Biochemist: Our target is a IIB component of the phosphotransferase system, the bacterial machinery for sugar uptake, from Bacillota. The binder is a nanobody, and both chains are numbered sequentially.

The target sequence, possibly a single domain, is MRQSVGQIVQAVGGKENIIAATHCVTRLRFALKDEGKVDKEALENIDIVKGSFSVNGQFQVVIGQGLVDKVYNEMVEMTGIGRATKQDIKDAAEKN

The starting nanobody is QVQLVESGGGSVQAGGSLRLSCAASGSTSRISPMGWYRQAPGKQRELVAAITRRGTTNYADFVKGRFTISRDNAKNTVYLQMNSLKPEDTAVYYCKAKQRPRDMPYLLESYWGQGTQVTVSS

A model of the two together, with the target as the first chain:
Amino acid sequence: MRQSVGQIVQAVGGKENIIAATHCVTRLRFALKDEGKVDKEALENIDIVKGSFSVNGQFQVVIGQGLVDKVYNEMVEMTGIGRATKQDIKDAAEKN
Amino acid sequence: QVQLVESGGGSVQAGGSLRLSCAASGSTSRISPMGWYRQAPGKQRELVAAITRRGTTNYADFVKGRFTISRDNAKNTVYLQMNSLKPEDTAVYYCKAKQRPRDMPYLLESYWGQGTQVTVSS
């Protein structure tokens, strides 16, 4: 678990590239400073990653039901980025 | 559909080496990550190593440099060189591949091989 979470953070451009992050039932949702830093091939090579896409200024990583909560909790602990709501992510994406 | 066939498993004494191979056939376009998982009796299946078409590798922490994954893209074949084998490496080793569907959905499809037994005796 912890190794895969660290790999996700690296693949989205590192902690410094994350403006804010939240999750839904199946996906992590990121507002990123620069989506061009995303290494999509590295993401697809991570055990727990089932896909990824960009929509409405958010970069989203598909994890799947039942696991995404644990992944998000570990990521918040590891990076210290703070928990965010879906509105927080939308607001962050619009300002960037 | 993608079919995966593993080979190279067997029995070896601790400290020995084995080389696993996995060949993909069928509709193999847009396969990117290929890799190896293992499952010991009573345990959950776990990642060993994975590699992309560009050669980017991902190793589980327990590998600690003992295994090397490599890939021949022309043959759609992935290899796992296993050195310094330990009894705890005893498991069925499964090949896995992820493929992006042609109609561009955001979800990857996963395919598994039938598995090959690796047994390491002390």

Where is the site?

Structural biologist: It spans the target's helical residues Gln3, Gln7, Glu41, Glu44 and Asn45, loop residues Ile46, Asp47 and Val49, and strand residues Lys50 to Phe53 and Val62. All structures and binding effects here are computed, reflecting how a structure prediction model judges the interface, and none is measured.

Biochemist: Each candidate mutates the working design, the best nanobody so far. What does p.Lys98Arg do in CDR3?

Structural biologist: It is predicted to impair binding. Lys98 hydrogen-bonds to the backbone of target Glu44, Ile46 and Val49. Arginine keeps these bonds and adds target Asp47, but binder Leu108 loses its packing against target Lys50. The broader guanidinium may fit less neatly than lysine's compact ammonium group.

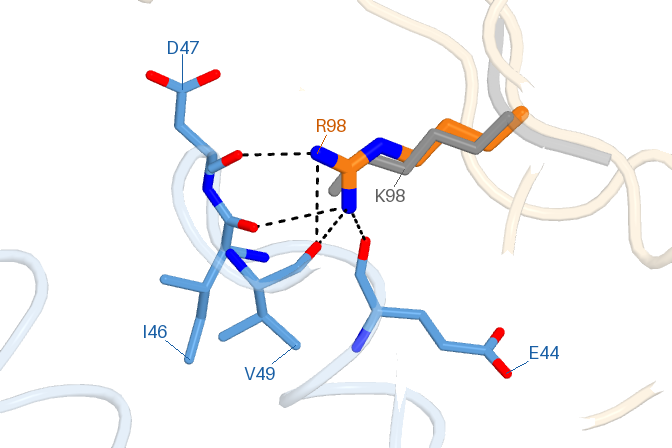
The p.Lys98Arg mutation, with the old side chain gray, the new one orange, and target Glu44, Ile46, Asp47 and Val49 blue. These views use one predicted model apiece and draw its polar contacts as dashes; some don't hold up in repeat predictions, and the text doesn't count them.

Biochemist: And p.Tyr59Phe, in CDR2?

Structural biologist: Predicted affinity is essentially unchanged. Either residue bonds to target Gln3 through its backbone, so the hydroxyl seems dispensable. Binder Arg100 also moves away from the like charge of target Lys40, without evident benefit.

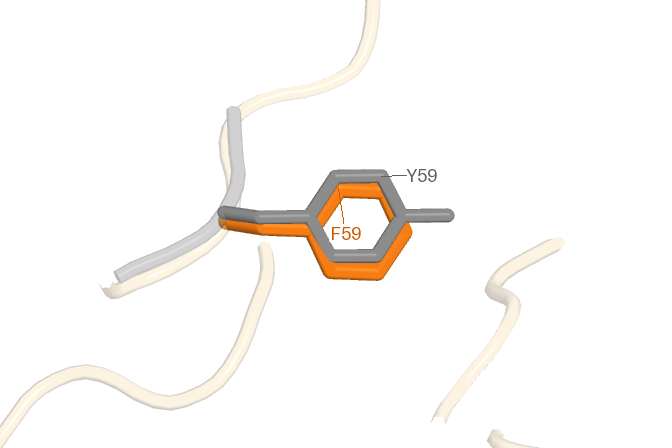
The p.Tyr59Phe mutation, with no target residue near enough to draw.

Biochemist: What about p.Arg54Lys, in the same loop?

Structural biologist: The calculation is indifferent. Arg54 rests against target Glu41 and forms a salt bridge with it, while lysine keeps only the packing. That bridge apparently contributes little.

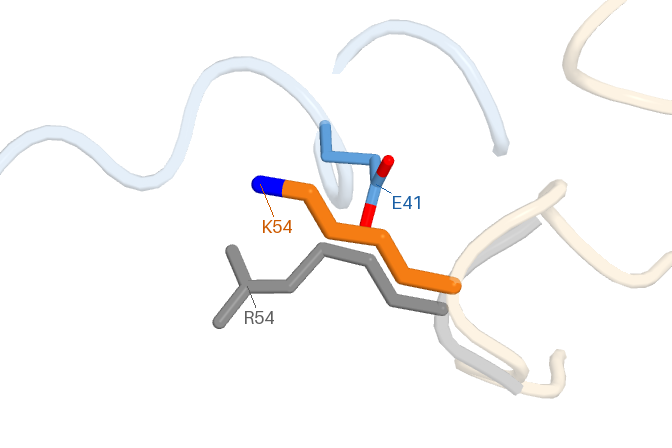
The p.Arg54Lys mutation beside target Glu41.

Biochemist: And the same exchange next door, p.Arg53Lys?

Structural biologist: It is an equivalent predicted binder. Both side chains merely graze target Glu41, so there is little to gain or lose.

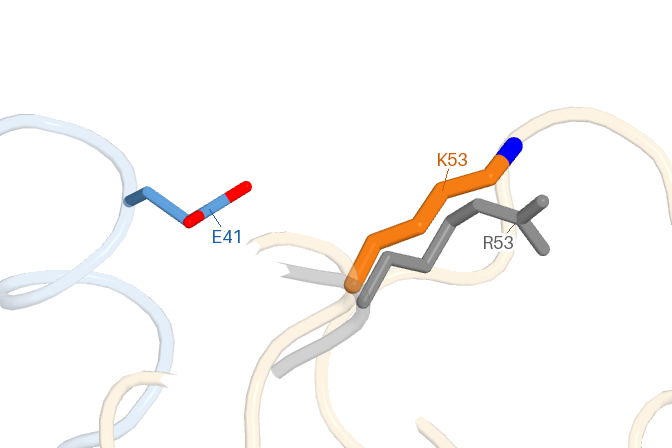
The p.Arg53Lys mutation near target Glu41.

Biochemist: How does p.Lys98Gln fare?

Structural biologist: Predicted affinity decreases. The bonds to the backbone of target Glu44, Ile46 and Val49 vanish, and glutamine only brushes Glu44 and Val49. Binder Pro33 also loses its packing on target Asn45. A shorter, neutral side chain probably cannot replace a positive charge nestled among backbone carbonyls.

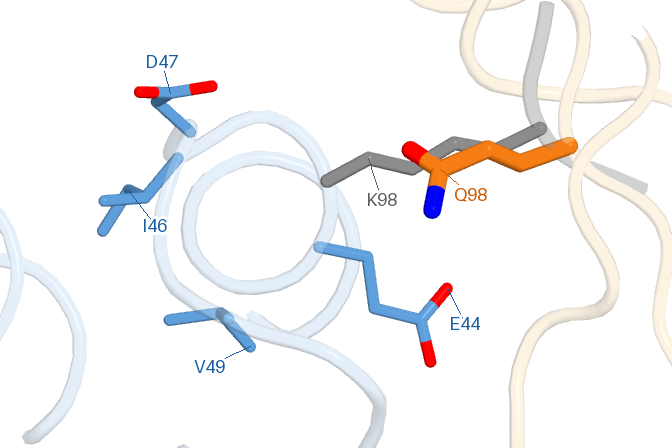
The p.Lys98Gln mutation with target Glu44, Ile46, Asp47 and Val49.

Biochemist: Further along CDR3, what comes of p.Tyr106Arg?

Structural biologist: It is about level by the score. Arginine lies against target Phe53, as tyrosine does, and adds a main-chain hydrogen bond with target Ser52. Its long stem and flat tip can plausibly stand in for a ring.

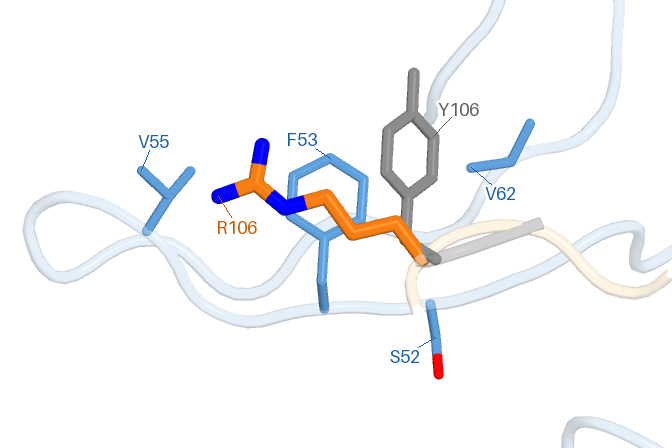
The p.Tyr106Arg mutation with target Ser52, Phe53, Val55 and Val62.

Biochemist: Back in CDR2, what about p.Asn58Glu?

Structural biologist: It is strongly disfavored by the calculation. Asn58 hydrogen-bonds to target Gln7 and the backbone of target Asn45, whereas the mutant cannot be placed reliably. I infer that a carboxylate, unable to donate a hydrogen bond, is ill suited to a backbone carbonyl on an already acidic surface.

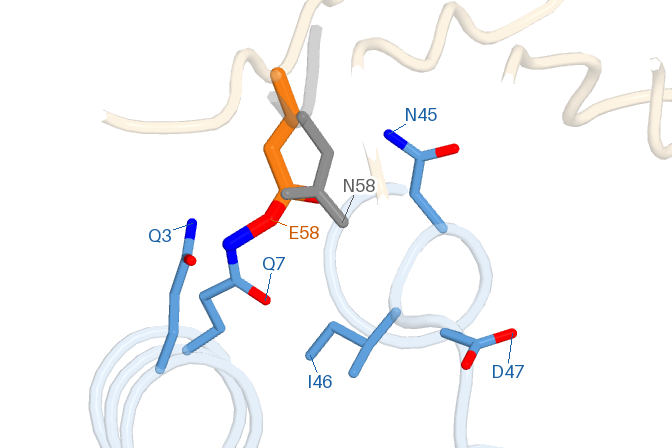
The p.Asn58Glu mutation with target Gln3, Gln7, Asn45, Ile46 and Asp47.

Biochemist: What does p.Pro33Lys do in CDR1?

Structural biologist: It is a much poorer predicted binder. Proline nestles against target Glu44 and Asn45, and with lysine no trustworthy arrangement emerges. Despite the nearby acids, there may be no room for a long, charged side chain.

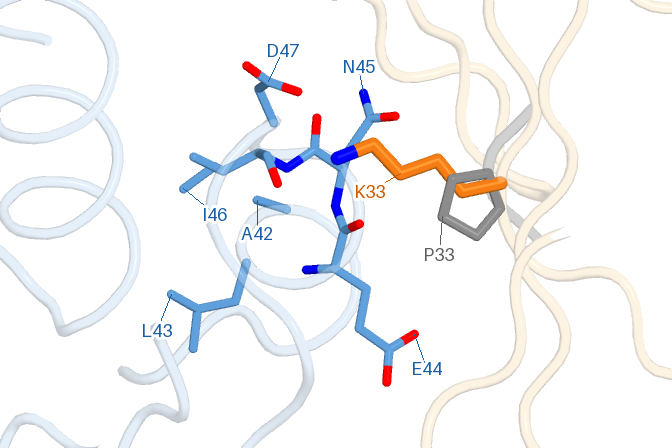
The p.Pro33Lys variant laid onto the earlier design's pose, with target Ala42 through Asp47.

Biochemist: And p.Asn58Gln?

Structural biologist: That is inferior by the score. Glutamine bonds to and packs against target Gln7 but gives up the Asn45 backbone. Binder Thr56 also loses its bond to Asn45, and binder Pro33 its packing on target Glu44. A new salt bridge from binder Lys96 to target Asp47 does not compensate. The extra methylene seems to put the amide out of register.

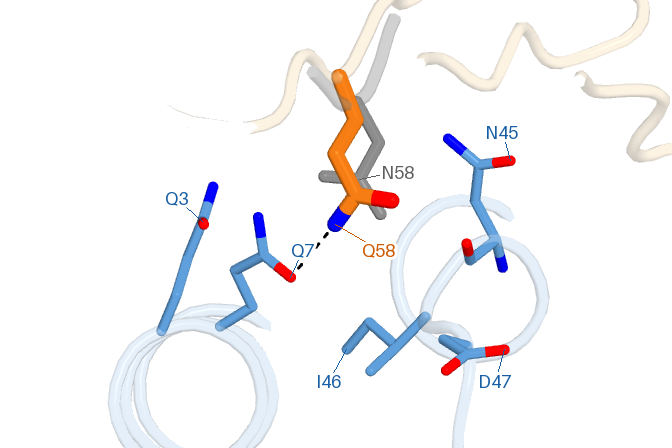
The p.Asn58Gln mutation with target Gln3, Gln7, Asn45, Ile46 and Asp47.

Biochemist: How about p.Leu107Met, in CDR3?

Structural biologist: Predicted binding holds steady. Methionine takes over leucine's contact with target Val62, suggesting that either hydrophobic shape will serve.

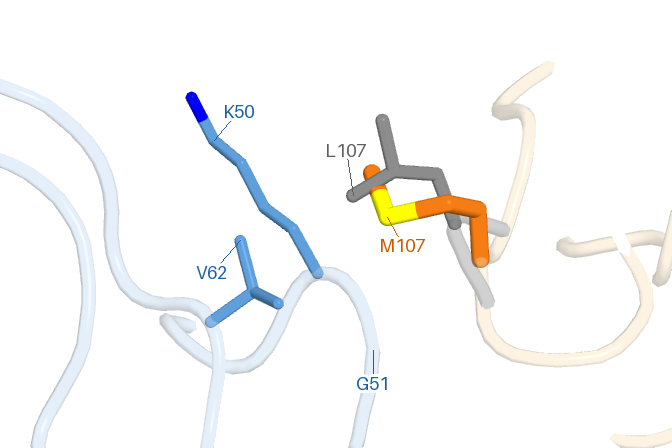
The p.Leu107Met mutation with target Lys50, Gly51 and Val62.

Biochemist: What happens with p.Arg53Tyr?

Structural biologist: It is neither favored nor disfavored by the calculation. Tyrosine, like arginine, only skims target Glu41, so this position appears not to need its charge.

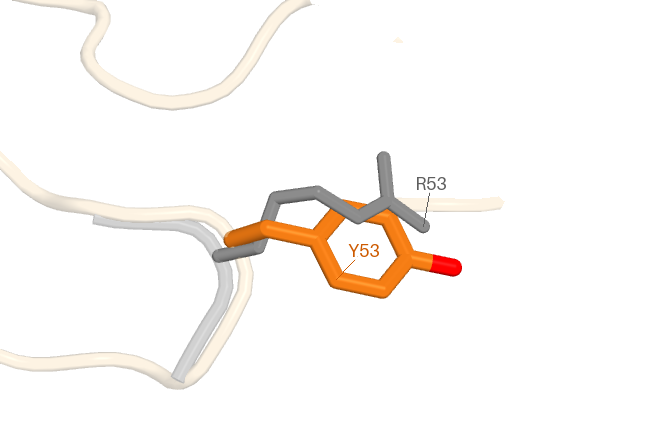
The p.Arg53Tyr mutation, with no target residue within drawing range.

Biochemist: And p.Pro33Arg?

Structural biologist: Predicted affinity decreases sharply. In place of proline's fit against target Glu44 and Asn45, there is no dependable binding geometry. As with lysine, crowding is a plausible cause, though bulk and charge cannot be separated here.

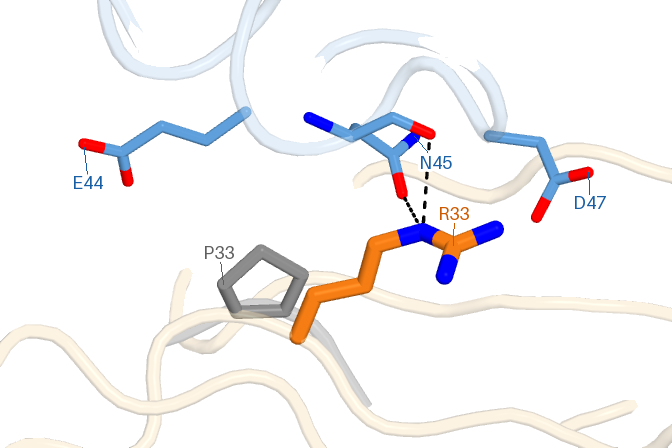
The p.Pro33Arg mutation with target Glu44, Asn45 and Asp47.

Biochemist: What about its neighbor, p.Ser32Ala?

Structural biologist: The score is much the same. A glancing contact with target Glu41 becomes one with Glu44, and binder Arg100 again draws away from target Lys40. The serine hydroxyl seems unimportant, and we still have the starting nanobody as the working design.

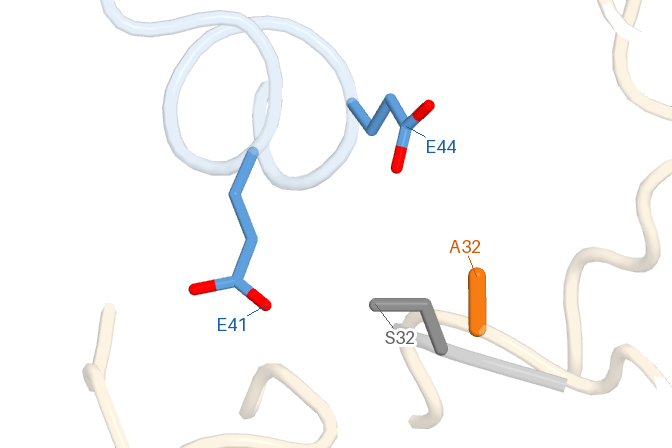
The p.Ser32Ala mutation with target Glu41 and Glu44.

Biochemist: In CDR2, what does p.Thr56Ile do?

Structural biologist: It is predicted to improve binding, and becomes the working design. Isoleucine retains threonine's backbone bond to target Asn45 and adds packing against target Glu41 and Ala42. Binder Arg54 also gains a backbone bond to Glu41. The larger hydrocarbon probably covers nonpolar surface that threonine leaves open, since even glutamate has a greasy stem.

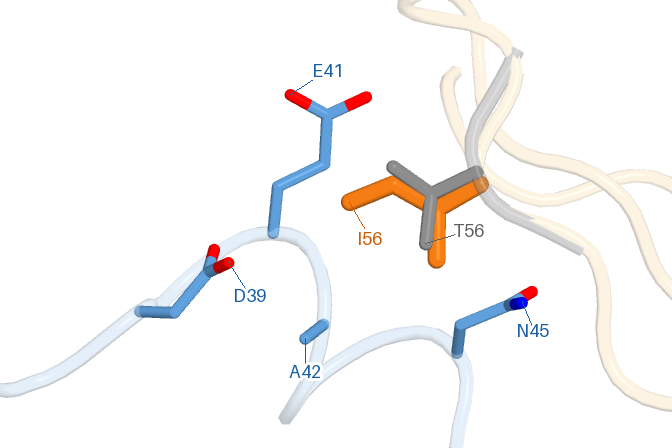
The p.Thr56Ile mutation with target Asp39, Glu41, Ala42 and Asn45.

Biochemist: On that background, what about p.Pro33Val?

Structural biologist: Predicted affinity increases, so this mutation is carried forward too. Valine sits against target Glu44 and Asn45, as proline does. Binder Asp61, in the framework, gains hydrogen bonds to target Gln3, and binder Leu108 packs against target Gly51. Meanwhile binder Arg54 loses a salt bridge to target Asp39 and its backbone bond to Glu41, and binder Ile56 leaves Ala42. A compact, branched side chain may seat the nanobody better, but these contacts alone don't explain the gain.

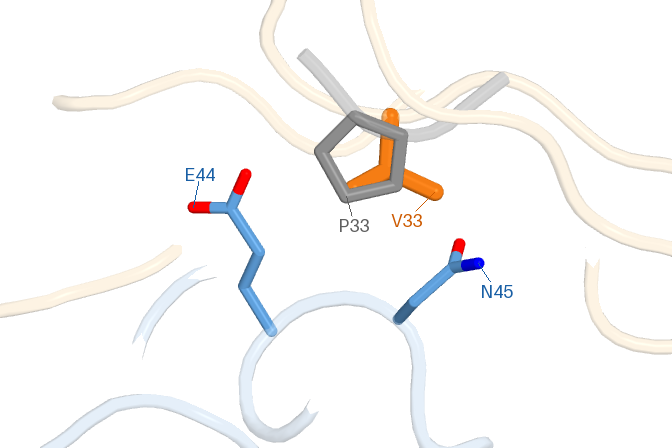
The p.Pro33Val mutation with target Glu44 and Asn45.

Biochemist: How does p.Asn58Asp compare with that working design?

Structural biologist: It is far inferior by the score. Aspartate bonds to target Gln3 and Gln7 but loses the Asn45 backbone. Binder Asp61 lets go of Gln3, and binder Tyr106 loses the main-chain bond it has with target Ser52 in the working design. Binder Arg54 and Ile56 recover the contacts they just lost, to no avail. Aspartate matches asparagine in size, which points to the missing donor and added charge.

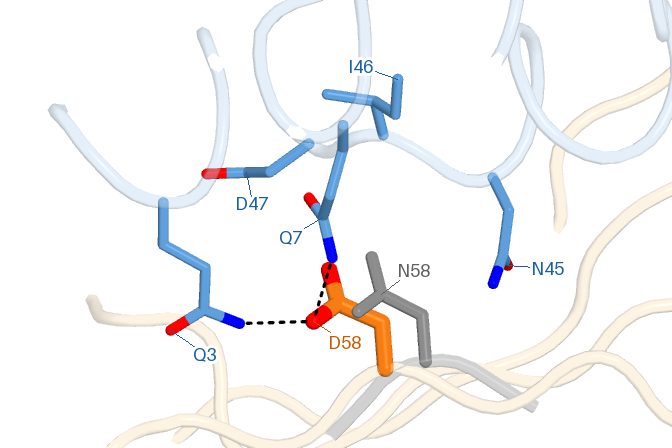
The p.Asn58Asp mutation with target Gln3, Gln7, Asn45, Ile46 and Asp47.

Biochemist: And p.Tyr106Val?

Structural biologist: It is a poorer predicted binder. The packing on target Phe53 and the bond with Ser52 disappear, leaving faint contact with target Lys50 and Gly51. Binder Asp61 loses its backbone bond to Gln3 and binder Leu108 its Gly51 contact, though binder Arg54 regains its backbone bond to Glu41. Since arginine is tolerated, reach probably matters more than aromaticity.

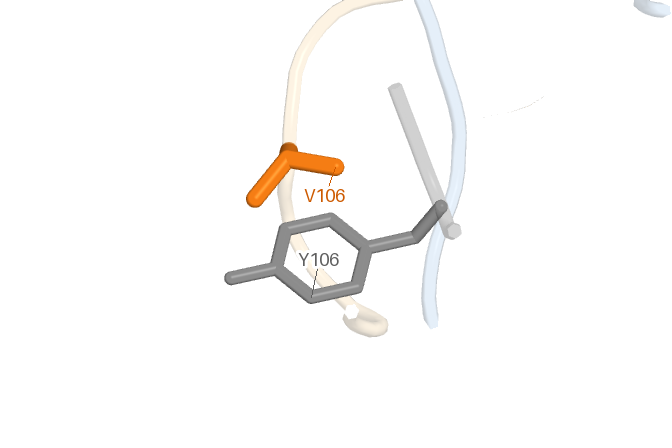
The p.Tyr106Val mutation, with the old binder laid onto the new pose and no target residue near enough to draw.

Biochemist: What does p.Val33Ala give?

Structural biologist: It is disfavored by the calculation. Alanine still meets target Asn45 but no longer Glu44, and binder Asp61 loses a hydrogen bond to target Gln3. New backbone bonds from binder Ile51 to Asn45 and binder Arg54 to Glu41 don't make up for it. Alanine seems to underfill a space that lysine and arginine would overfill.

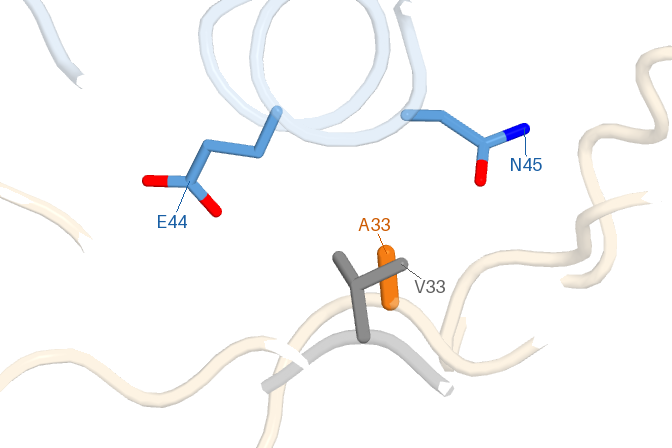
The p.Val33Ala mutation with target Glu44 and Asn45.

Biochemist: And p.Ala50Val, in CDR2?

Structural biologist: It is predicted to impair binding severely. Alanine has only marginal contact with target Asn45, yet with valine the complex cannot be modelled convincingly. The contacts don't settle why, but the added methyl groups might crowd Asn45 or nearby nanobody residues.

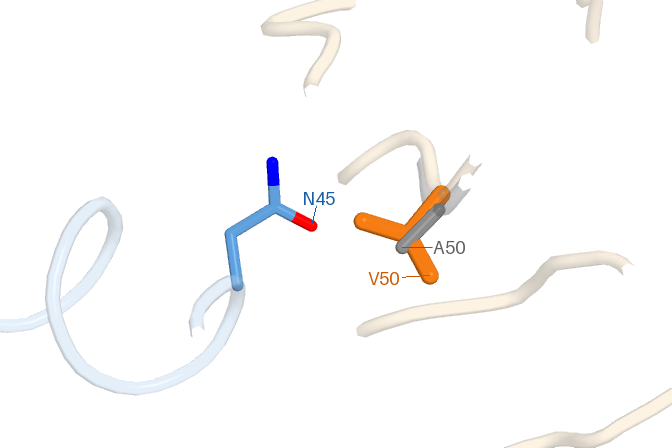
The p.Ala50Val mutation beside target Asn45.

Biochemist: Which design comes out best overall?

Structural biologist: The one combining p.Thr56Ile and p.Pro33Val. It is a far better predicted binder than the start, with moderate confidence in its modelled interface.

Its sequence is QVQLVESGGGSVQAGGSLRLSCAASGSTSRISVMGWYRQAPGKQRELVAAITRRGITNYADFVKGRFTISRDNAKNTVYLQMNSLKPEDTAVYYCKAKQRPRDMPYLLESYWGQGTQVTVSS

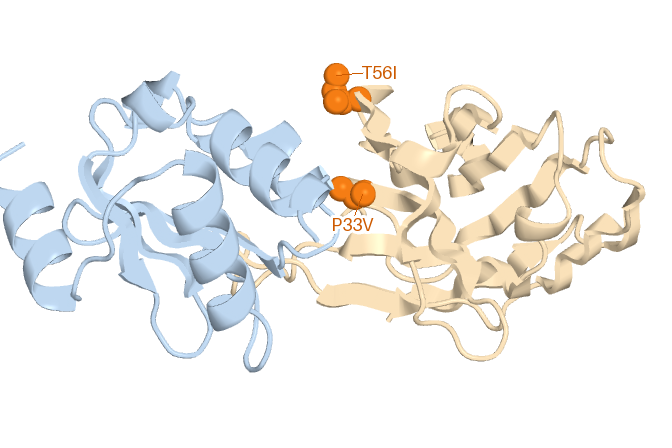
The whole final complex, with the target pale blue, the binder pale orange, and side chains that differ from the start as orange spheres.

Biochemist: So what does this target want from a binder?

Structural biologist: The predictions favor a close fit around the target's stretch from Glu41 to Val49, with hydrogen bonds to its backbone. On the binder, they prefer lysine at 98 for the carbonyls of target Glu44, Ile46 and Val49, and asparagine at 58 to link target Gln7 with the Asn45 backbone. They favor compact valine at 33, hydrophobic isoleucine at 56 against target Glu41, small alanine at 50, and a side chain at 106 long enough to reach target Phe53.

Binder Tyr37 and Leu47 at target Asp47, binder Thr52 at Glu41, binder Asp61 at Gln3, binder Arg100 at Glu44 and binder Leu108 along the target strand also support the modelled interface, though no mutation tests them. Binder positions 32, 53, 54, 59 and 107 tolerate the substitutions tried.

The predictions argue against acids or a longer amide at 58, arginine or glutamine at 98, long basic side chains or alanine at 33, and valine at 50 or 106. Although the site is acidic, they favor positive charge only where it fits.